# Varying an antibody Fv against UPF0102 protein D6689_01370

The target was UPF0102 protein D6689_01370 from Myxococcia.

Target sequence: MVRDRRLDAGRAAERVAVRYLRRKGLRIVARNVRLPSGEIDIVARDGDTLVFVEVRCRASGRWGTALDAIGPAKQHQVARVAEAYLTRHPASACRFDVVGVTGDVVVHIEDAFRPDDRAFARTW

Starting Fv, numbered sequentially along each chain: VH: QVQLQESGPGLVKPSETLSLTCTVSGGFKDSDRFTWIRQPPGKGLEWIGYIKRRGFTDYNPSLKSRVTISVDTSKSQFSLKLSSVTAADTAVYYCATGNKYAPGRPRTFEVWGHGTTVTVSS VL: DIQMTQSPSSVSASVGDRVTITCRASQGLNNFLAWYQQKPGKAPKLLIYAASKLQSGVPSRFSGSGSGTDFTLTISSLQPEDFATYYCQQTLIYPLTFGQGTKVEIK

Folding the sequences together gives this model.
């Protein structure tokens, strides 16, 4: 009956992010996409654009540093998962967003990074 | 190419509602966010808010209680209403947008209207 | 909200001079900063995006540098058509905010 409190906190932050994204007009199409190459927290659509979202739970509201925590290795993993997803779900455009959650405070950084374009040069 | 033009009354009385329209020509579907920005005389630029083509909005918290932005896709227009105006709302009002096909420059404004001056005077 | 502070508020310079304008953010922006030029009676024009990338059609004498909280716009050799007011804008989070402007006057 004991639950991992880290999993509960991560699920709570993801639920906050999903609610926020829906309120801003995005349609959630997948959550917790996991492949051997990595994982993506949320996949959504913003009109014609497929949006890959990383959710970060932060103790402070300094959003520039939240971007710095997403290093090249994480960017590559997300890009590889996104490439596989796009093969099965073509889109005219895509982007990578970060949603920072601090309690009930949400900050959405659209187009927060561009992965190494080698992976994406093959997908469109 | 996308072009923007503001229109509306240049003089508004205190406590009334300022109402402006931006007409979009040459590529309404090439933009995702249609934005209003204002500039008081001799001062800098203030972001008011945006509307997406499907009607979703986000507003500057400082103005949120008084601002409504709407879109009419059949006319390729979006509009601004600002209620309960005072002299502090005197400004040049711009509509602006970016190109959704130009990644890597989010939340920038590549295309602006000419601006329209609105004076709030008793 | 992220406050943007520009300096100087104005500068008077001659054609051919190197002009440097600075912009400071109250929070880190990574590279999410843009520069605009505004001539009297006209709308702003985008010059620089992503702190250092030149918008199409902008002369190469304009350059941007910096990251985090401190950013610089440089005009390497001032021309008569560069008389204008320059604004920085953080492009990181809403509400979007601008610096108060720097007026460049040509002697």
């Amino acid at each position: 009956m004991v639950r991992d409190r880290r999993l509960d906190a991560g699920r709570a932050a993801e639920r906050v992010a999903v609610r926020y994204l829906r309120r801003k007009g995005l349609r959630i199409v997948a959550r917790n996409v996991r492949l051997p190459s990595g994982e993506i927290d949320i996949v959504a659509r913003d009109g014609d654009t497929l949006v890959f979202v990383e959710v970060r739970c932060r103790a402070s509201g300094r959003w520039g540093t939240a971007l710095d925590a997403i290093g090249p290795a994480k960017q590559h993993q997300v890009a590889r998962v996104a490439e596989a997803y796009l093969t099965r779900h073509p889109a005219s455009a895509c982007r990578f967003d970060v949603v920072g959650v601090t309690g009930d405070v949400v900050v959405h950084i659209e187009d927060a990074f561009r992965p190494d374009d080698r992976a994406f040069a093959r997908t469109w | 190419q996308v072009q923007l033009q503001e229109s509306g009354p240049g003089l508004v009385k205190p406590s009334e509602t300022l109402s402006l329209t931006c007409t979009v020509s040459g590529g309404f579907k090439d933009s995702d966010r249609f934005t209003w920005i204002r500039q008081p005389p001799g001062k800098g630029l203030e972001w008011i808010g945006y509307i997406k083509r499907r009607g979703f909005t986000d507003y500057n918290p400082s103005l949120k209680s008084r601002v409504t932005i709407s879109v009419d896709t059949s006319k390729s227009q979006f509009s601004l209403k600002l209620s309960s105006v005072t002299a502090a709302d005197t400004a040049v009002y711009y509509c602006a947008t970016g190109n959704k096909y130009a990644p890597g420059r989010p939340r920038t404004f590549e295309v602006w209207g000419h601006g329209t001056t609105v004076t709030v005077s008793s | 909200d992220i406050q943007m502070t520009q300096s100087p508020s104005s500068v008077s310079a001659s054609v051919g001079d190197r002009v440097t304008i600075t912009c400071r953010a109250s929070q880190g922006l990574n590279n999410f900063l843009a520069w605009y030029q505004q001539k009297p009676g006209k709308a702003p024009k985008l010059l620089i995006y992503a702190a250092s990338k030149l918008q199409s059609g902008v002369p190469s004498r304009f350059s941007g540098s910096g990251s985090g909280t401190d950013f610089t716009l440089t005009i390497s050799s001032l021309q008569p058509e560069d008389f204008a007011t320059y604004y920085c804008q953080q492009t990181l989070i809403y509400p979007l905010t601008f610096g108060q402007g720097t007026k460049v006057e040509i002697k």

Every structure and effect described here came from computational prediction, not measurement.

## 1. Heavy-chain P103L and G104S

The call for P103L with G104S was that predicted binding went sharply down. In this CDR-H3 pair, Pro103 had grazed target Arg114, and Gly104 had grazed target Asp111 and Arg114. The variant could not be placed reliably on the target. Proline and glycine have unusual backbone preferences, so the loop's shape may have suffered, though neither change was tested alone.

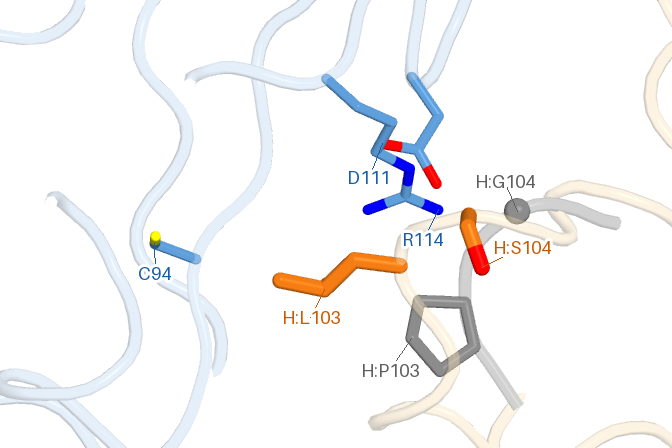
Heavy-chain P103L and G104S, with old side chains in gray, new ones in orange, and target Cys94, Asp111 and Arg114 in blue. Dashes in these pictures mark polar contacts in a single prediction; a bond that most other predictions lack is treated as absent in the text.

## 2. Light-chain Q55E

Modelling Q55E suggested essentially unchanged binding. Neither residue made a lasting target contact from this CDR-L2 position. Elsewhere, heavy-chain Asp58 lost its salt bridge to target Lys24 at no evident cost.

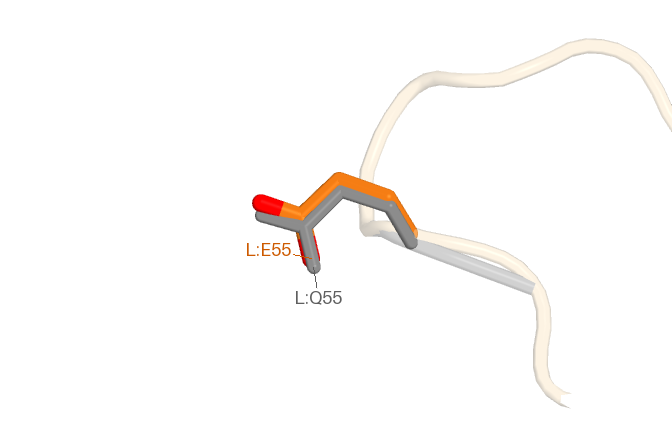
Light-chain Q55E, with the old binder overlaid on the new pose and no target residue near enough to draw.

## 3. Heavy-chain D58E

The D58E substitution was about neutral for predicted affinity. Glutamate, longer but equally acidic, preserved this CDR-H2 position's salt bridge to target Lys24.

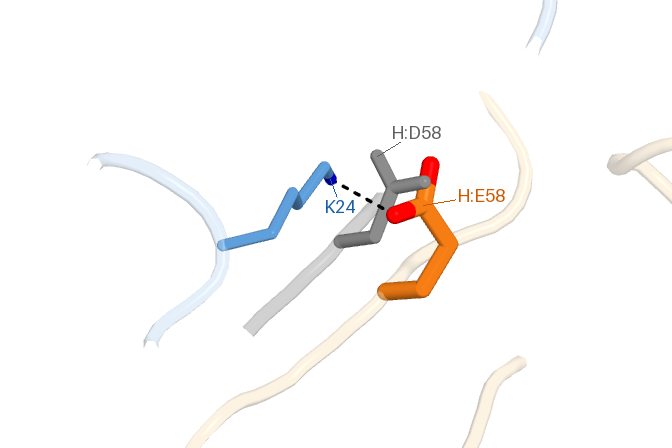
Heavy-chain D58E beside target Lys24.

## 4. Heavy-chain F56V and G104R

Following F56V and G104R, the target was expected to be bound about as well as by the template. In CDR-H2, Phe56 had rested against target Lys24 and Gly25, while the smaller valine reached only Lys24. Arg104 put a positive charge near target Arg114, normally an unfavorable pairing. At least in this combination, glycine was not essential.

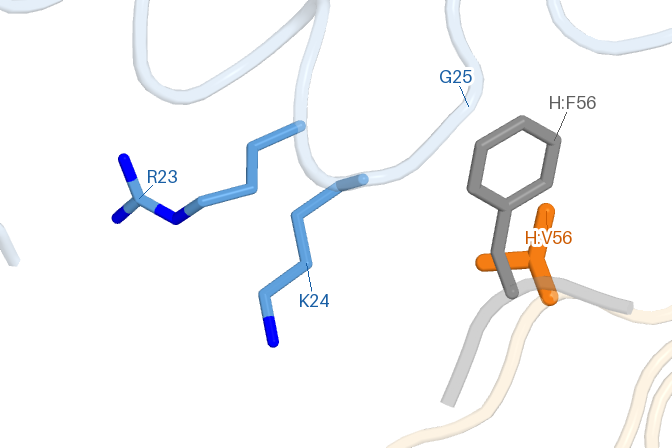
Heavy-chain F56V with target Arg23, Lys24 and Gly25.

## 5. Heavy-chain P106I and light-chain F32K

P106I with F32K rendered the Fv a stronger predicted binder, and this variant became the template. In CDR-H3, Pro106 had packed against target Asp111, whereas isoleucine also reached Arg95 and Glu110. In CDR-L1, Phe32 had lain against target Leu67 and Ala112. Lysine kept the Ala112 contact and hydrogen-bonded to the backbone of target Asp111. Heavy-chain Arg107 also gained a hydrogen bond to the backbone of target His108.

Broader packing from the branched isoleucine and a donor for exposed backbone oxygens could both have helped, but their contributions could not be separated.

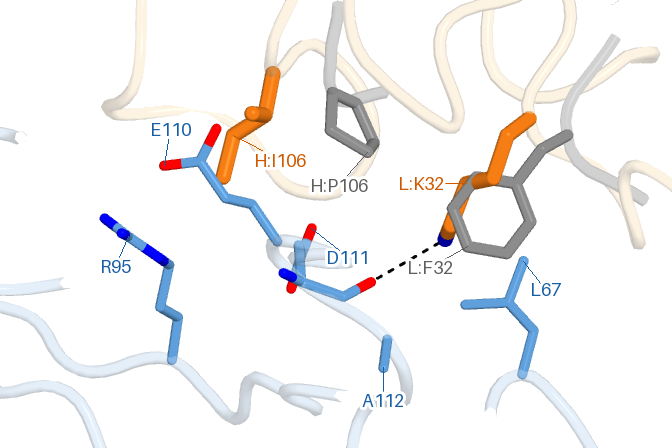
Light-chain F32K and heavy-chain P106I with target Leu67, Arg95, Glu110, Asp111 and Ala112.

## 6. Heavy-chain F56V

For F56V alone, predicted binding came out flat against the new template. Valine again held target Lys24 and gave up Gly25, suggesting that a small hydrophobic side chain sufficed.

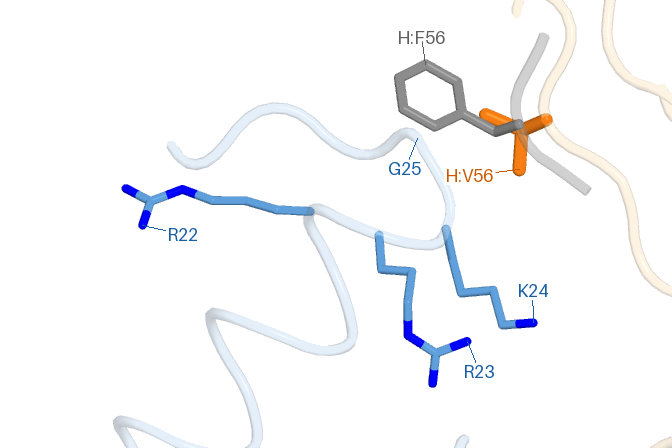
Heavy-chain F56V beside target Arg22 through Gly25.

## 7. Heavy-chain K52D

The prediction for K52D pointed to little change in binding. Lys52 in CDR-H2 had formed a salt bridge with target Asp46 and a hydrogen bond to the backbone of Lys24, while aspartate made no persistent contact. Heavy-chain Arg33 also lost a bridge to target Asp46, and both it and heavy-chain Ile106 lost touch with target Arg95. Less repulsion between the arginines may have compensated, but the contacts did not really explain the tolerance.

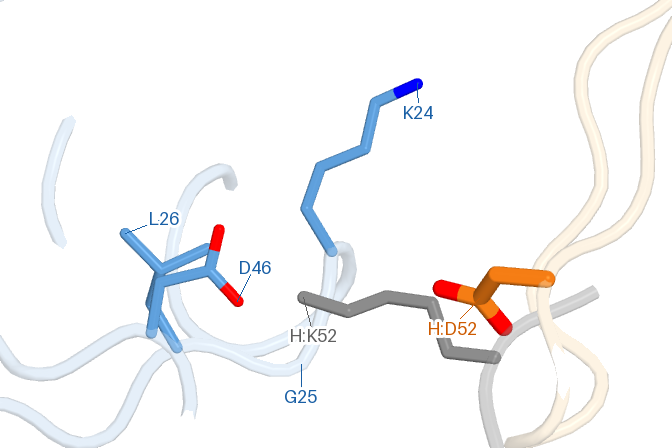
Heavy-chain K52D with target Lys24, Gly25, Leu26 and Asp46.

## 8. Heavy-chain F56V and light-chain L29I

The F56V and L29I substitutions together left computed affinity about level. Valine behaved as before. In CDR-L1, Leu29 had made no regular contact and isoleucine only brushed target Gly64, so the interface gained little.

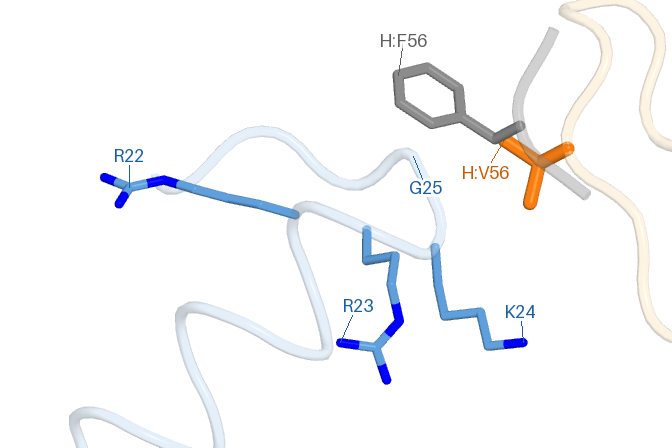
Heavy-chain F56V near target Arg22, Arg23, Lys24 and Gly25.

## 9. Heavy-chain D58L

After D58L, the target was predicted to be bound less well than by the template. Leucine lost the salt bridge to target Lys24 and offered nothing in its place. Heavy-chain Arg33, Phe56 and Ile106 also lost contacts with target Asp46, Gly25 and Arg95, respectively. Since glutamate was tolerated, the position seemed to prefer an acid. The bridge alone was an incomplete explanation, having vanished harmlessly in variant 2.

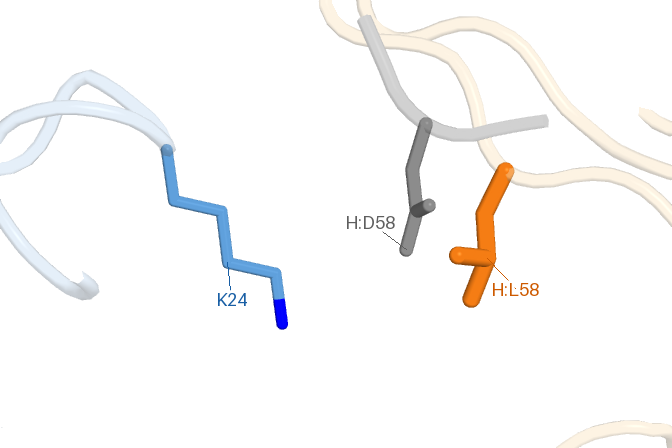
Heavy-chain D58L beside target Lys24.

## 10. Heavy-chain Y50F and light-chain I93L

Y50F with I93L made the Fv a weaker binder in the model. Removing the hydroxyl of Tyr50 in CDR-H2 ended a faint contact with target Lys24, and heavy-chain Asp58 lost its bridge to that lysine. In CDR-L3, Ile93 had nestled against target Trp63 and Val107, but leucine merely skimmed Val107 and Ile109. Its different branching may have fitted this hydrophobic patch poorly, although either change could have been responsible.

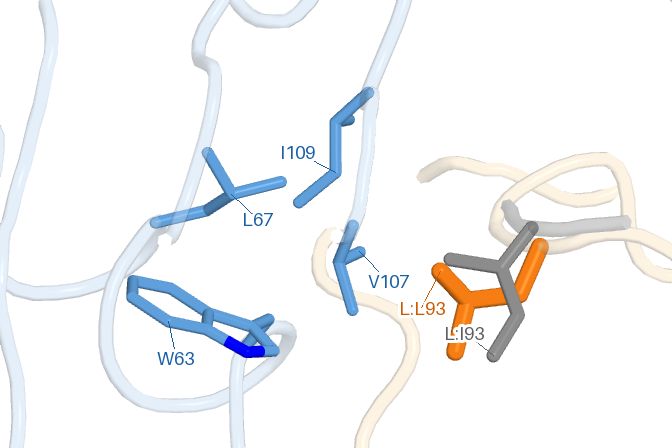
Light-chain I93L with target Trp63, Leu67, Val107 and Ile109.

## 11. Heavy-chain K52R

The call for K52R was that predicted binding went up, and the change joined the template. Arginine kept the salt bridge to target Asp46 and the hydrogen bond to the Lys24 backbone, and it added packing against Lys24. Heavy-chain Arg33, Phe56 and Asp58 meanwhile lost contacts with target Asp46, Gly25 and Lys24, respectively.

Because aspartate had done about as well as lysine, charge alone was an unlikely cause. The extra packing from arginine's larger side chain fitted the results better.

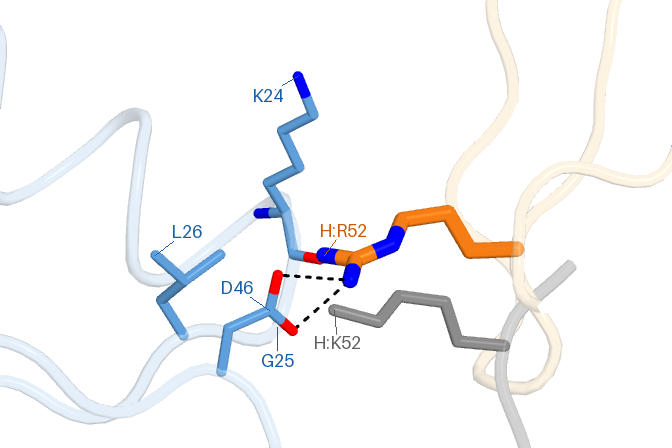
Heavy-chain K52R with target Lys24, Gly25, Leu26 and Asp46.

## 12. Heavy-chain P103D and light-chain L92E

Modelling P103D with L92E suggested far poorer binding, and the pose moved. In this template Pro103 packed against target Arg114, whereas aspartate only grazed Asp111. Leu92 in CDR-L3 had covered target Gly64 and Ile109, and glutamate kept only Ile109.

Heavy-chain Tyr101 and Gly104 and light-chain Asn30 lost their respective hydrogen bonds to target Asp48, Asp111 and Asp68. Restored CDR-H2 contacts and a bond from the heavy-chain Ala102 backbone to target Arg114 did not compensate. Losing proline's rigidity, or putting acids near an acidic and a hydrophobic residue, could each have contributed.

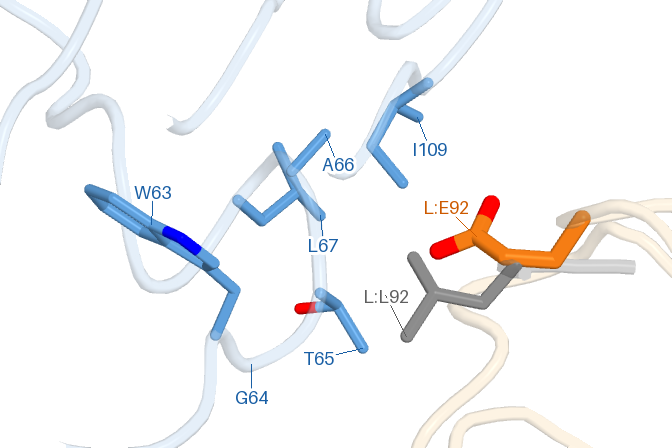
Light-chain L92E with target Trp63 through Leu67 and Ile109.

## 13. Heavy-chain R107I

The R107I substitution was roughly neutral for modelled affinity. This CDR-H3 arginine had engaged target Glu110 through a salt bridge, a hydrogen bond to its backbone and packing. Isoleucine kept only the packing, while heavy-chain Ile106 traded target Glu110 for Arg95. The polar contacts may have been worth little after the cost of shedding water.

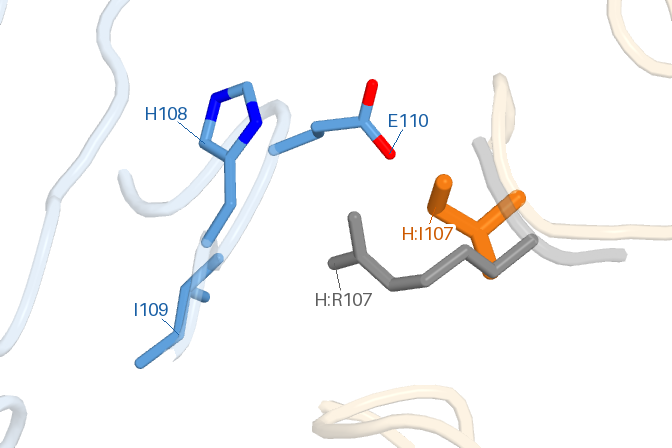
Heavy-chain R107I with target His108, Ile109 and Glu110.

## 14. Light-chain Y94N

Following Y94N, the target was expected to be held about as well as by the template. Tyr94 in CDR-L3 had scarcely reached target Glu110, so the shorter asparagine probably gave up little by losing touch. Heavy-chain Tyr101 lost its hydrogen bond to target Asp48, and heavy-chain Arg33 sat near target Lys24 instead of Arg95.

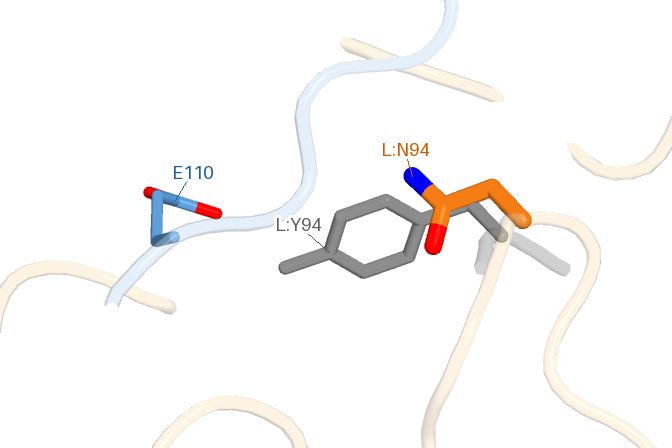
Light-chain Y94N beside target Glu110.

## 15. Heavy-chain F56H

F56H left the Fv a less potent predicted binder. Phenylalanine had leaned on target Arg23 and Lys24, while histidine lay against Lys24 and Gly25. Valine had been tolerated in earlier templates, so hydrophobicity probably mattered more than a ring, perhaps for covering the aliphatic part of Lys24.

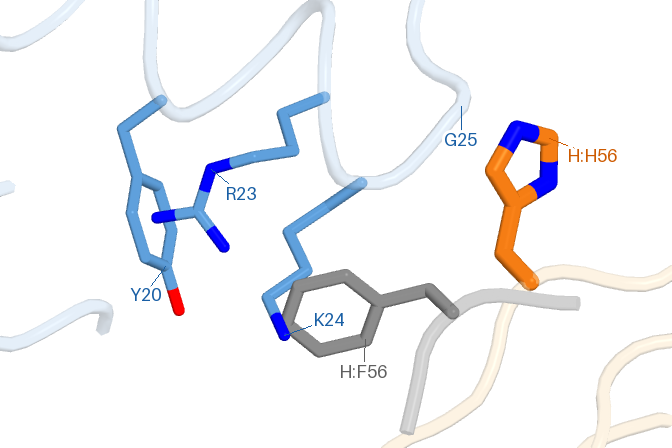
Heavy-chain F56H with target Tyr20, Arg23, Lys24 and Gly25.

## 16. Light-chain L29P

For L29P, predicted binding went down. Only a glancing contact with target Gly64 disappeared, too little to explain the drop. Isoleucine had been accepted here, so proline may have distorted the CDR-L1 backbone.

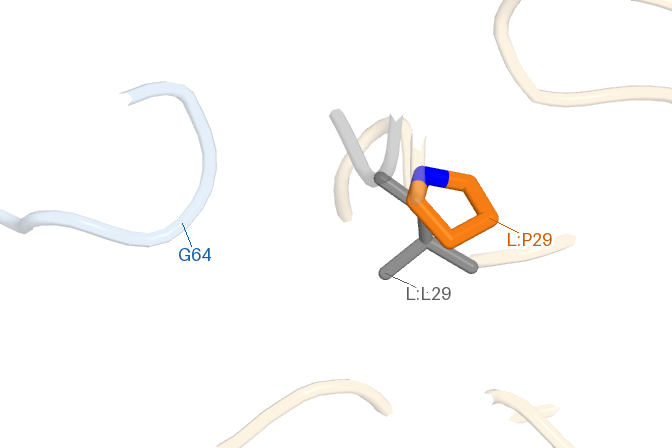
Light-chain L29P beside target Gly64.

## The final design and what the target favored

The best design was variant 11, carrying heavy-chain K52R and P106I and light-chain F32K. It was predicted to bind far better than the starting Fv, with a confidently modelled interface.

Final sequence: VH: QVQLQESGPGLVKPSETLSLTCTVSGGFKDSDRFTWIRQPPGKGLEWIGYIRRRGFTDYNPSLKSRVTISVDTSKSQFSLKLSSVTAADTAVYYCATGNKYAPGRIRTFEVWGHGTTVTVSS VL: DIQMTQSPSSVSASVGDRVTITCRASQGLNNKLAWYQQKPGKAPKLLIYAASKLQSGVPSRFSGSGSGTDFTLTISSLQPEDFATYYCQQTLIYPLTFGQGTKVEIK

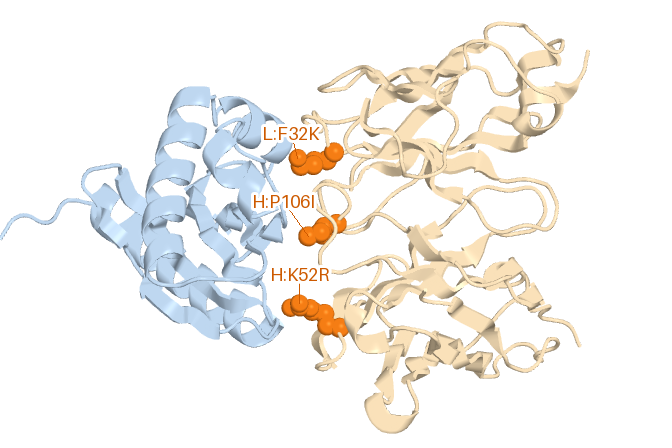
The final complex, with the target in pale blue, the binder in pale orange and the changed side chains as orange spheres.

Around target Arg23 to Gly25 and Asp46, the predictions favored arginine at heavy-chain 52, a hydrophobic residue at 56 and an acid at 58. Along target Glu110 to Arg114, they favored heavy-chain Ile106 for packing together with light-chain Lys32 for hydrogen bonding to the backbone, at target Ala112 in the final model. Heavy-chain 107 accepted either arginine or isoleucine against target Glu110. Over target Val107 and Ile109, the preferred designs kept hydrophobic light-chain Leu92 and Ile93.

The predictions argued against histidine at heavy-chain 56, leucine at heavy-chain 58 and proline at light-chain 29. They also favored keeping heavy-chain Pro103, since both of the largest losses replaced it, though always alongside another change. Overall, packing and loop shape appeared to matter more than any single salt bridge.